# Antibody Fv variants against a bacterial helix-hairpin-helix domain-containing protein

Target, a bacterial helix-hairpin-helix domain-containing protein: MPFSTTERQALLSLKGVGPKVIERLEQLGFHSLADLKNSTVDDITQQAASMVGSTCWKNSPQAKAAIANVLALASTLSLR

Starting Fv, with heavy and light chains each numbered sequentially: VH: QVQLQESGPGLVKPSQTLSLTCSFSGFSLTTPYVAVGWIRQPSGKGLEWLAYITRDGTTRYNPSLKSRLTISKDTSKNQVSLKITSVTAADTAVYFCARIALASFDYWGQGTLVTVSS VL: DIQMTQSTSSLSASVGDRVTITCRASQRISKLVAWYQQKPGKAVKLLIYYASVLQSGVPSRFSGSGSGTDYTLTISSLQQEDFATYFCQQLSNSYITFGQGTKLEIK

Predicted starting complex, target first:
């Protein structure tokens, strides 16, 4: 299941977060901001690296910053 | 360009109600996951969070002050207002409004000084 | 109530120094921690959010780290324009608290 329209629009507004980042999160099994609430940058970048079969995702400062923005958004659900 | 500007009375007498207005541009409270909040700073002291209000009208207040605070918004005017009742000299401070995004105050106004004096 | 403590109220340093400012939470918190710079006559400036993410337009000599109760702001090579007061801030359970501030002064 994809992210909702509202959540997808919010994710796309984050620096470094485009359709590819959102697709990777959905492929890893994240379908809502609530699903991300207890995750860490390291957990997500590790899972993405394992899924792709490459360390590029977990070694990229740009990917780490993008995921940090995603997790910051997910952690602010109380401000909706 | 995101900008916020505070306006207030400058001088307020003890026991009166202090009213502040934040006017902002470059964003709107129609954006999800964005809020506007108020922070104050007494001279020579630290920052104290007062309140925020979200797009859907949810309000949150500093628990130590909540009985005296009211935050409200006018989305069509891009304004957020704060009232503080029963002021004393302890309420003398510079008052800031700021935008909240990603759990942080990413843009601040310049602040407005309010002095509570007889 | 979660308190954020900046145990150092004033710190003297020279241009070129590496400076670290520490903020401690009274209990474990999430990484919803931010750092701000305040100079007299200037608007307060966000430096770091989510404990370690650099705000746009902030020089790369600033960095943040931490988890649990201990959070730090580091300036790797202090510049003349970095003399200011620095505040940490957390958000937990919809409530916000600031540290007391650390004034960074020229030695």
């Amino acid at each position: 299941m994809p992210f909702s329209t509202t959540e997808r629009q919010a994710l796309l507004s984050l620096k470094g977060v485009g359709p590819k980042v959102i697709e990777r999160l959905e492929q890893l099994g994240f379908h809502s901001l609530a699903d991300l609430k207890n995750s860490t940058v390291d957990d997500i970048t590790q899972q993405a690296a394992s899924m792709v079969g490459s360390t590029c995702w977990k070694n990229s400062p740009q990917a780490k910053a993008a995921i940090a923005n995603v997790l910051a958004l997910a952690s602010t659900l109380s401000l909706r | 360009q995101v900008q916020l500007q505070e306006s207030g009375p400058g001088l307020v007498k003890p026991s009166q109600t202090l009213s502040l207005t934040c006017s902002f541009s470059g964003f709107s409270l129609t954006t999800p996951y964005v809020a506007v909040g108020w922070i104050r700073q007494p001279s020579g002291k630290g920052l104290e969070w007062l309140a925020y209000i979200t797009r859907d009208g949810t309000t949150r207040y500093n628990p130590s002050l909540k009985s005296r605070l009211t935050i409200s918004k006018d989305t069509s005017k891009n304004q957020v207002s704060l009232k503080i009742t029963s002021v004393t000299a302890a309420d003398t401070a510079v008052y800031f409004c700021a935008r909240i995004a990603l759990a942080s105050f990413d843009y601040w106004g310049q602040g407005t000084l309010v002095t509570v004096s007889s | 109530d979660i308190q954020m403590t900046q145990s150092t109220s004033s710190l003297s340093a020279s241009v070129g120094d590496r400076v670290t400012i520490t903020c401690r939470a009274s209990q474990r918190i999430s990484k919803l921690v931010a750092w701000y710079q305040q100079k007299p006559g200037k608007a307060v400036k966000l430096l770091i959010y989510y404990a370690s993410v650099l705000q746009s337009g902030v020089p790369s000599r600033f960095s943040g780290s931490g988890s649990g109760t201990d959070y730090t702001l580091t300036i790797s090579s202090l510049q003349q324009e970095d003399f200011a007061t620095y505040f940490c801030q957390q958000l937990s359970n919809s409530y916000i608290t600031f540290g007391q501030g650390t004034k960074l002064e020229i030695k």

All structures and effects on binding are a computational model's estimates, presumably reasonable but never measured.

## Round 1: heavy T54E

Heavy T54E, in CDR-H2, reduced predicted binding relative to the starting design, which remained the template (the best design so far). Threonine had rested against target Leu79, whereas glutamate touched Leu77 and hydrogen-bonded to Ser78. Heavy Tyr52 also switched from target Leu79 to Leu77, and heavy Tyr33 from target Arg80 to Leu79. The longer, charged side chain apparently rearranged the target's C-terminal end.

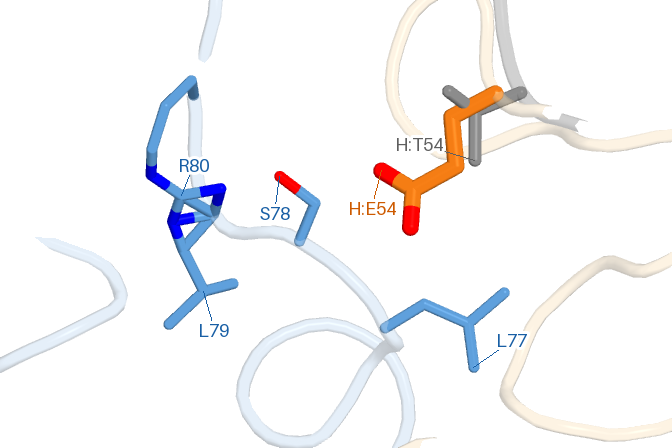
Heavy T54E, with the old side chain in gray, the new one in orange and target Leu77 to Arg80 in blue. The close-ups each come from a single predicted structure, whose polar contacts are dashed; the discussion ignores those that don't recur across predictions.

## Round 2: light Y50K

Light Y50K, in CDR-L2, was predicted to be severely damaging. The tyrosine had covered target Ala68, Leu71 and Ala72, and with lysine the complex could not be modelled reliably. A flexible, charged side chain is probably a poor substitute for a ring on this nonpolar helix face.

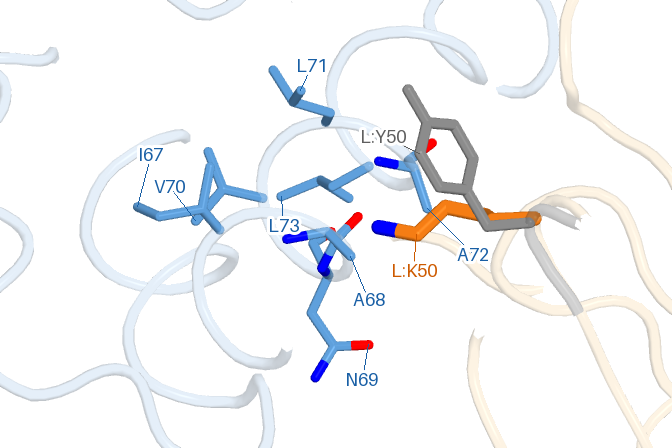
Light Y50K, laid onto the template's pose, beside target Ala68, Leu71 and Ala72.

## Round 3: heavy T54F

Heavy T54F was far inferior to the template by the score. Threonine had contacted target Leu79, but the variant's binding mode was too uncertain to assign contacts. As glutamate had also fared poorly, the position may lack room for larger residues, whether polar or hydrophobic.

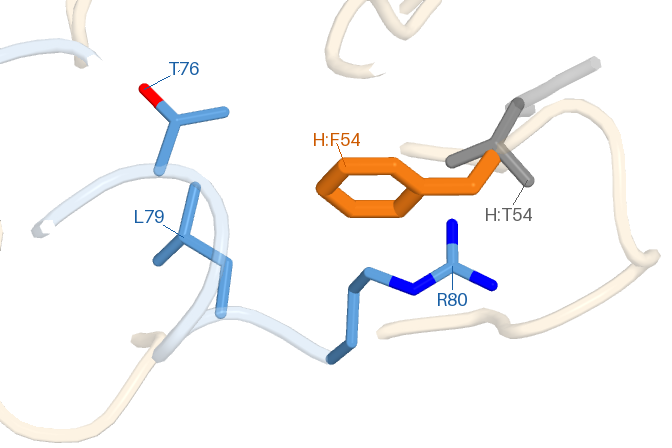
Heavy T54F with target Thr76, Leu79 and Arg80.

## Round 4: light L32S

Light L32S, in CDR-L1, improved predicted binding and was carried forward in the template. Leucine had leaned against target Ser75, and serine hydrogen-bonded to it instead. Heavy Tyr33 also gained a contact with target Leu77 and a backbone-to-backbone hydrogen bond with Leu79. Either the new hydroxyl or the removal of bulk beside the helix could have accounted for the gain.

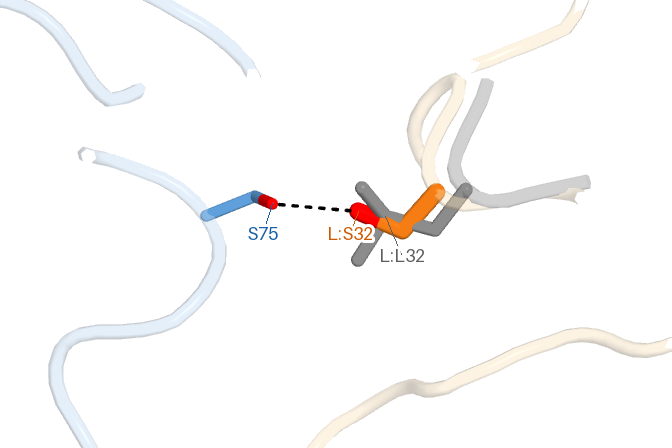
Light L32S beside target Ser75.

## Round 5: light S32G

Light S32G left predicted binding essentially unchanged, and the template kept serine. Glycine gave up the hydrogen bond to target Ser75 and made no persistent contact of its own. That bond therefore seemed to contribute little, suggesting that serine's advantage over leucine lay mainly in its size.

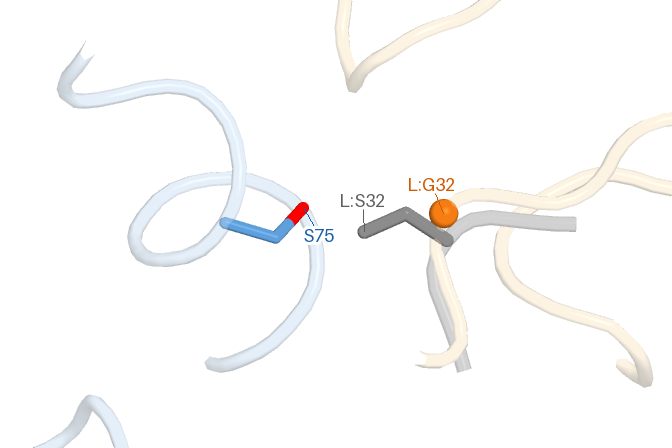
Light S32G beside target Ser75.

## Round 6: light Y49T

The framework edit light Y49T was computed to be strongly unfavorable. Tyrosine had both lain against target Asn69 and hydrogen-bonded to it. Threonine retained a hydroxyl but was presumably too short to reach the helix, and a new contact between light Val53 and target Ala68 did not compensate.

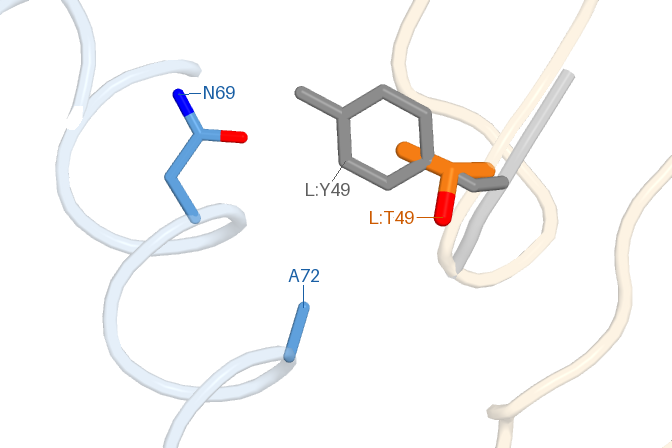
Light Y49T with target Asn69 and Ala72.

## Round 7: heavy L102I

Predicted binding was reduced by heavy L102I, in CDR-H3. Leucine had nestled among target Leu14, Ala72 and Leu73, of which isoleucine kept only Ala72. Light Tyr49 also lost its packing against target Asn69. Since the isomers are similarly hydrophobic, branching nearer the backbone probably spoiled the fit.

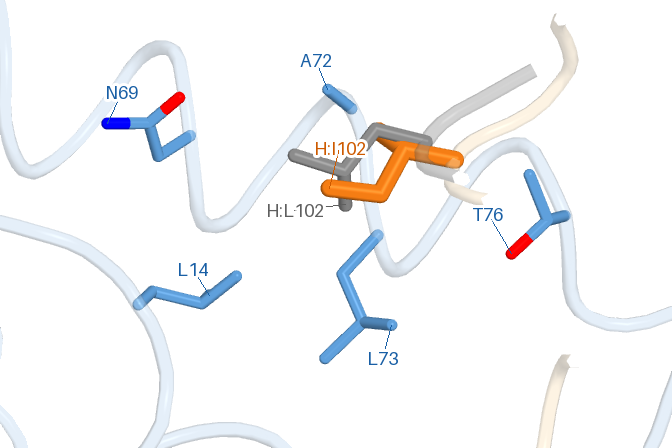
Heavy L102I among target Leu14, Ala72 and Leu73.

## Round 8: heavy Y33T

Heavy Y33T, in CDR-H1, was predicted to be highly damaging. Tyrosine had spanned target Ala10, Leu33, Leu73, Leu77 and Arg80, with its backbone hydrogen-bonded to that of Leu79. Threonine touched only Leu73, and heavy Arg55 lost a hydrogen bond to the target Arg80 backbone. A small residue apparently could not fill this broad, mostly hydrophobic site.

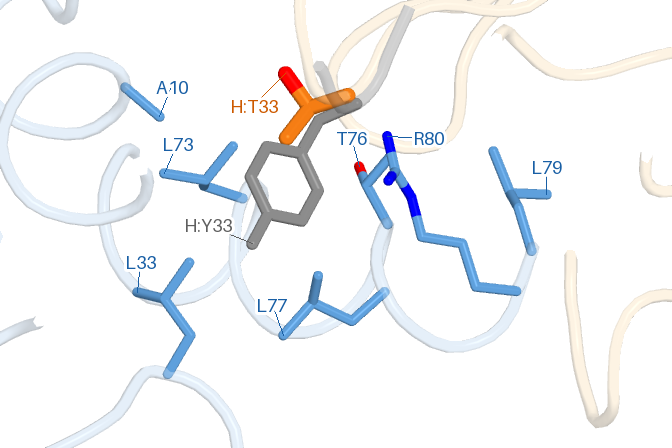
Heavy Y33T with target Ala10, Leu33, Leu73, Leu77 and Arg80.

## Round 9: light S32Y

With light S32Y, predicted binding was sharply reduced. Tyrosine replaced the hydrogen bond to target Ser75 with simple packing and bonded to the Leu71 backbone. Although other contacts appeared, heavy Tyr33 lost its interactions with target Leu77, Leu79 and Arg80. The bulky ring may have displaced the helix enough to disturb the heavy chain's hold.

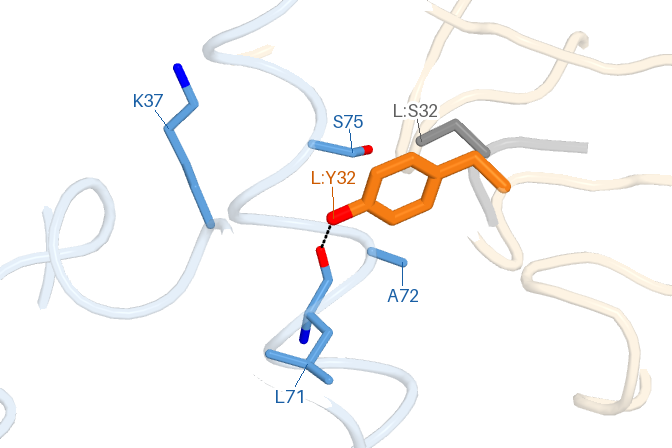
Light S32Y with target Lys37, Leu71, Ala72 and Ser75.

## Round 10: heavy Y33I

By the score, heavy Y33I was far inferior to the template. Isoleucine met target Leu73 and Thr76 but lacked tyrosine's reach to Ala10, Leu33, Leu77 and Arg80, and the backbone bond to Leu79 disappeared. Together with the threonine variant, this suggested that the site needed the breadth of a ring and that hydrophobicity alone was insufficient.

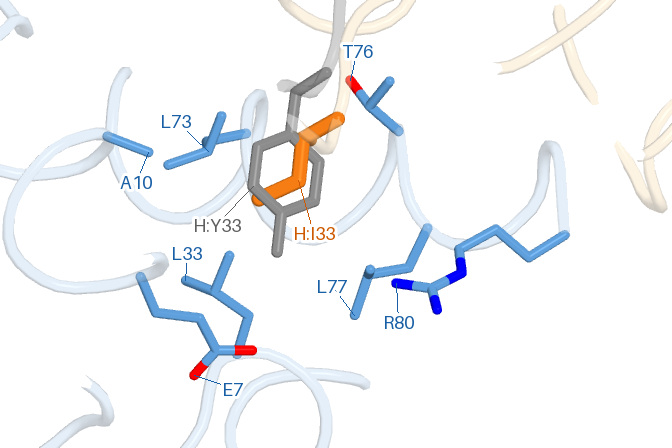
Heavy Y33I with target Ala10, Leu33, Leu73 and Thr76.

## Round 11: light S32H

Light S32H was computed to be very unfavorable. Like serine, histidine hydrogen-bonded to target Ser75, and it also pressed against that residue and Ala72. However, heavy Tyr33 and Arg55 lost their bonds to the target backbone at Leu79 and Arg80, respectively. As with tyrosine, added bulk seemed to gain local contact at the expense of the C-terminal end.

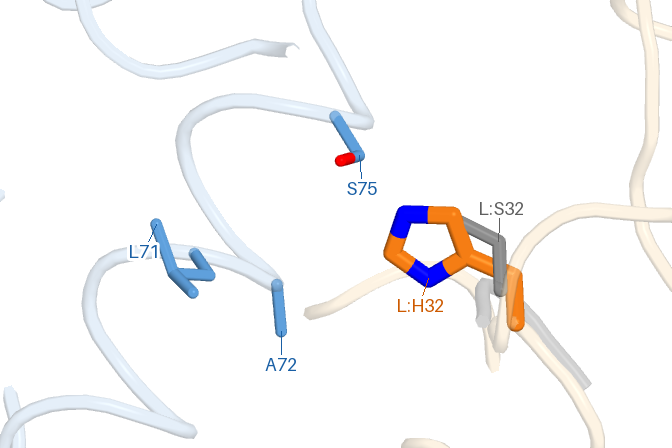
Light S32H with target Leu71, Ala72 and Ser75.

## Round 12: heavy L102F

Heavy L102F greatly reduced predicted binding. No dependable arrangement of the complex emerged, so the fate of the contacts with target Leu14, Ala72 and Leu73 was unclear. The rigid ring may have been too large for the space that leucine had occupied.

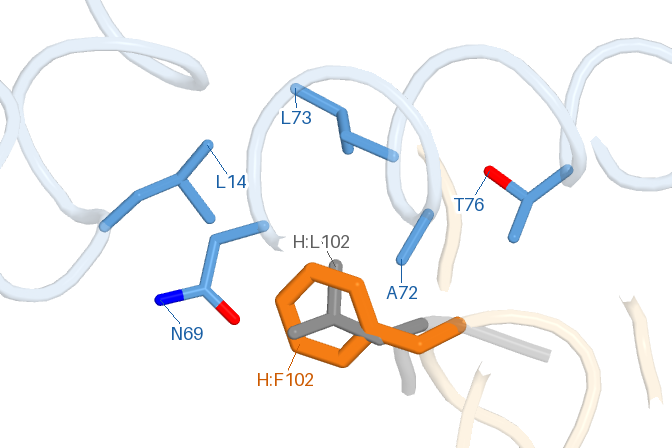
Heavy L102F with target Leu14, Ala72 and Leu73.

## Round 13: light Y49E

Light Y49E was predicted to be severely damaging. It removed the ring and hydroxyl that had engaged target Asn69, and the Fv could no longer be placed on the target with confidence. Loss of tyrosine's reach was a plausible cause, perhaps compounded by the added charge.

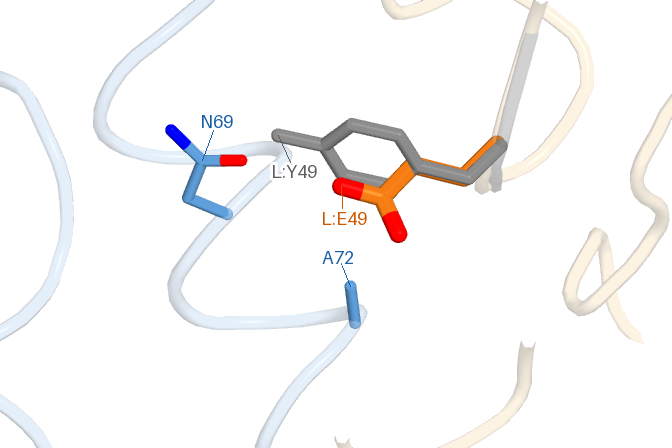
Light Y49E, laid onto the template's pose, with target Asn69 and Ala72.

## Round 14: light Y49Q

Light Y49Q was far inferior by the score. Although neutral and able to form hydrogen bonds, glutamine made no lasting contact with Asn69 or any other target residue. The threonine, glutamate and glutamine variants together implied that polarity could not replace a ring holding its hydroxyl against the helix.

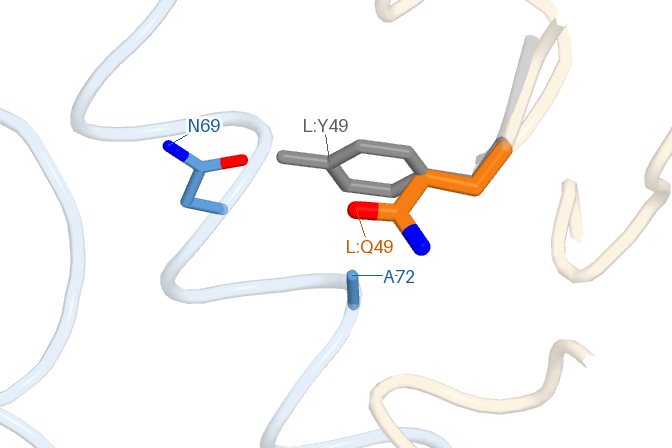
Light Y49Q with target Asn69 and Ala72.

## Round 15: heavy L102M

Heavy L102M was computed to be unfavorable. Methionine preserved leucine's contacts with target Leu14, Ala72 and Leu73 and extended to Asn69, where light Tyr49 lost its packing. Hydrogen bonds from heavy Tyr33 to target Leu79 and from light Ser94 to target Ser78 also vanished. Leucine's particular shape thus seemed to suit the site better than any hydrophobic alternative tried.

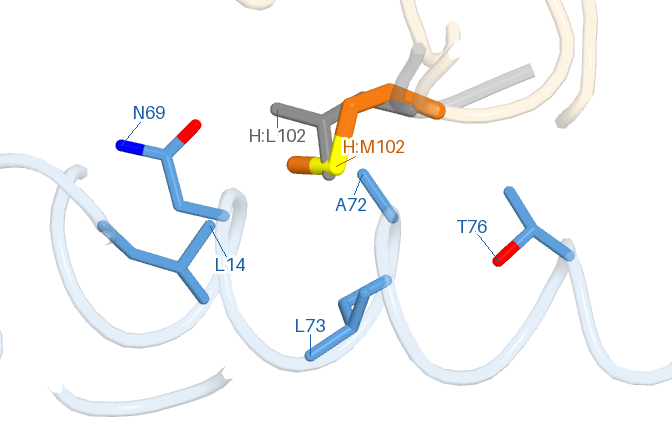
Heavy L102M with target Leu14, Asn69, Ala72 and Leu73.

## Round 16: light L91A

Light L91A, in CDR-L3, was predicted to be advantageous and joined light L32S in the template. Leucine had made no consistent target contact, whereas the alanine backbone hydrogen-bonded to target Ser78. Heavy Asp56 gained a salt bridge with target Arg80, and heavy Tyr52 and Arg60 bonded to the target backbone at Leu79 and Arg80. Meanwhile, heavy Tyr33 released target Leu77, Leu79 and Arg80. The smaller side chain may have let the C-terminal end settle against CDR-H2.

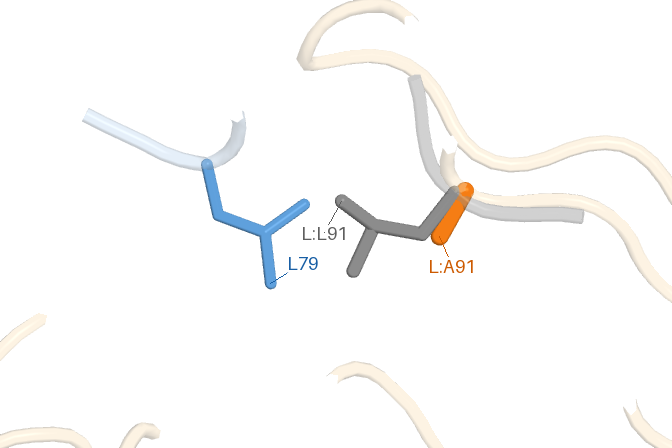
Light L91A near target Leu79.

## Round 17: light Y95S

Light Y95S, also in CDR-L3, reduced predicted binding and was not retained. Neither residue engaged the target steadily, so direct contacts did not explain the result. The CDR-H2 interactions gained in the previous round disappeared, and heavy Tyr33 returned to target Leu77, Leu79 and Arg80. Light Tyr95 may have supported the newer arrangement indirectly.

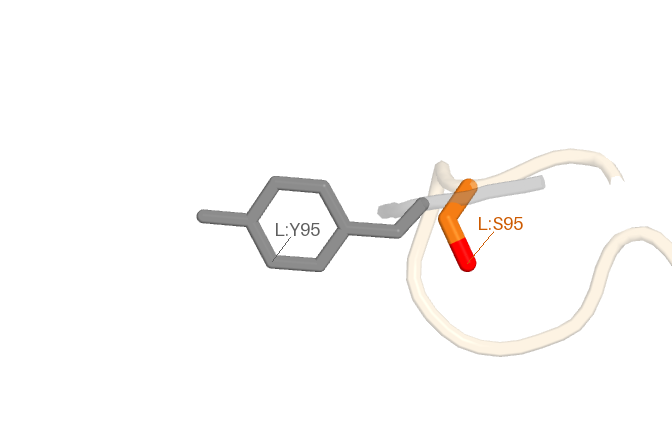
Light Y95S, with no target residue near enough to be drawn.

## Round 18: heavy R55D

Heavy R55D, in CDR-H2, was computed to be favorable and was carried forward. Arginine had no stable target contact in this template, whereas aspartate formed a salt bridge with target Arg80. Heavy Tyr33 and Asp56 also closed against that residue, although light Ala91 lost its bond to target Ser78. Reversing the charge probably turned repulsion near the terminal arginine into attraction.

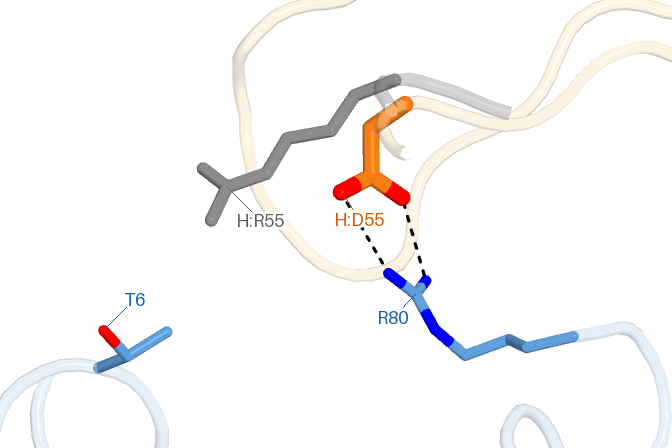
Heavy R55D with target Thr6 and Arg80.

## Light L32S, light L91A and heavy R55D combined

The best design overall carried these three edits. It was far superior to the start by the score, and its interface was predicted with confidence.

Final Fv: VH: QVQLQESGPGLVKPSQTLSLTCSFSGFSLTTPYVAVGWIRQPSGKGLEWLAYITDDGTTRYNPSLKSRLTISKDTSKNQVSLKITSVTAADTAVYFCARIALASFDYWGQGTLVTVSS VL: DIQMTQSTSSLSASVGDRVTITCRASQRISKSVAWYQQKPGKAVKLLIYYASVLQSGVPSRFSGSGSGTDYTLTISSLQQEDFATYFCQQASNSYITFGQGTKLEIK

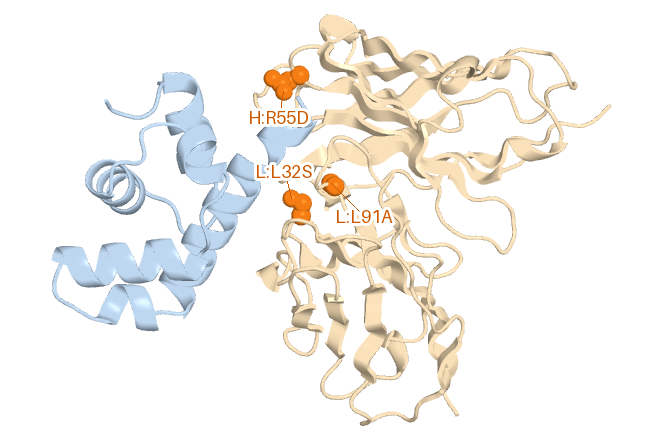
The whole final complex, with the target pale blue, the Fv pale orange and the side chains of light Ser32, light Ala91 and heavy Asp55 as orange spheres.

## What the predictions favored

The predictions favored closely fitted aromatic and hydrophobic side chains along the target's C-terminal helix. Heavy Tyr33 supplied a broad ring over target Ala10, Leu33 and Leu73, while heavy Leu102 fitted among target Leu14, Ala72 and Leu73. Light Tyr49 hydrogen-bonded to target Asn69, and light Tyr50 covered target Ala68, Leu71 and Ala72. Every replacement tried at these four positions reduced predicted binding.

Around this core, the predictions favored serine or glycine at light position 32, facing target Ser75, and alanine over leucine at light position 91. Target Arg80 was best served by an acidic CDR-H2, with heavy Asp55 and Asp56 both forming salt bridges, while heavy Tyr52 and light Ser94 held the adjacent target backbone.

The changes to avoid, by these predictions, were removing the core tyrosine rings, reshaping heavy Leu102, adding bulk at light position 32 or heavy position 54, and trimming light Tyr95 to serine. Extra local contacts did not help at light position 32 or heavy position 102, where they came with lost bonds to the target's C-terminal end.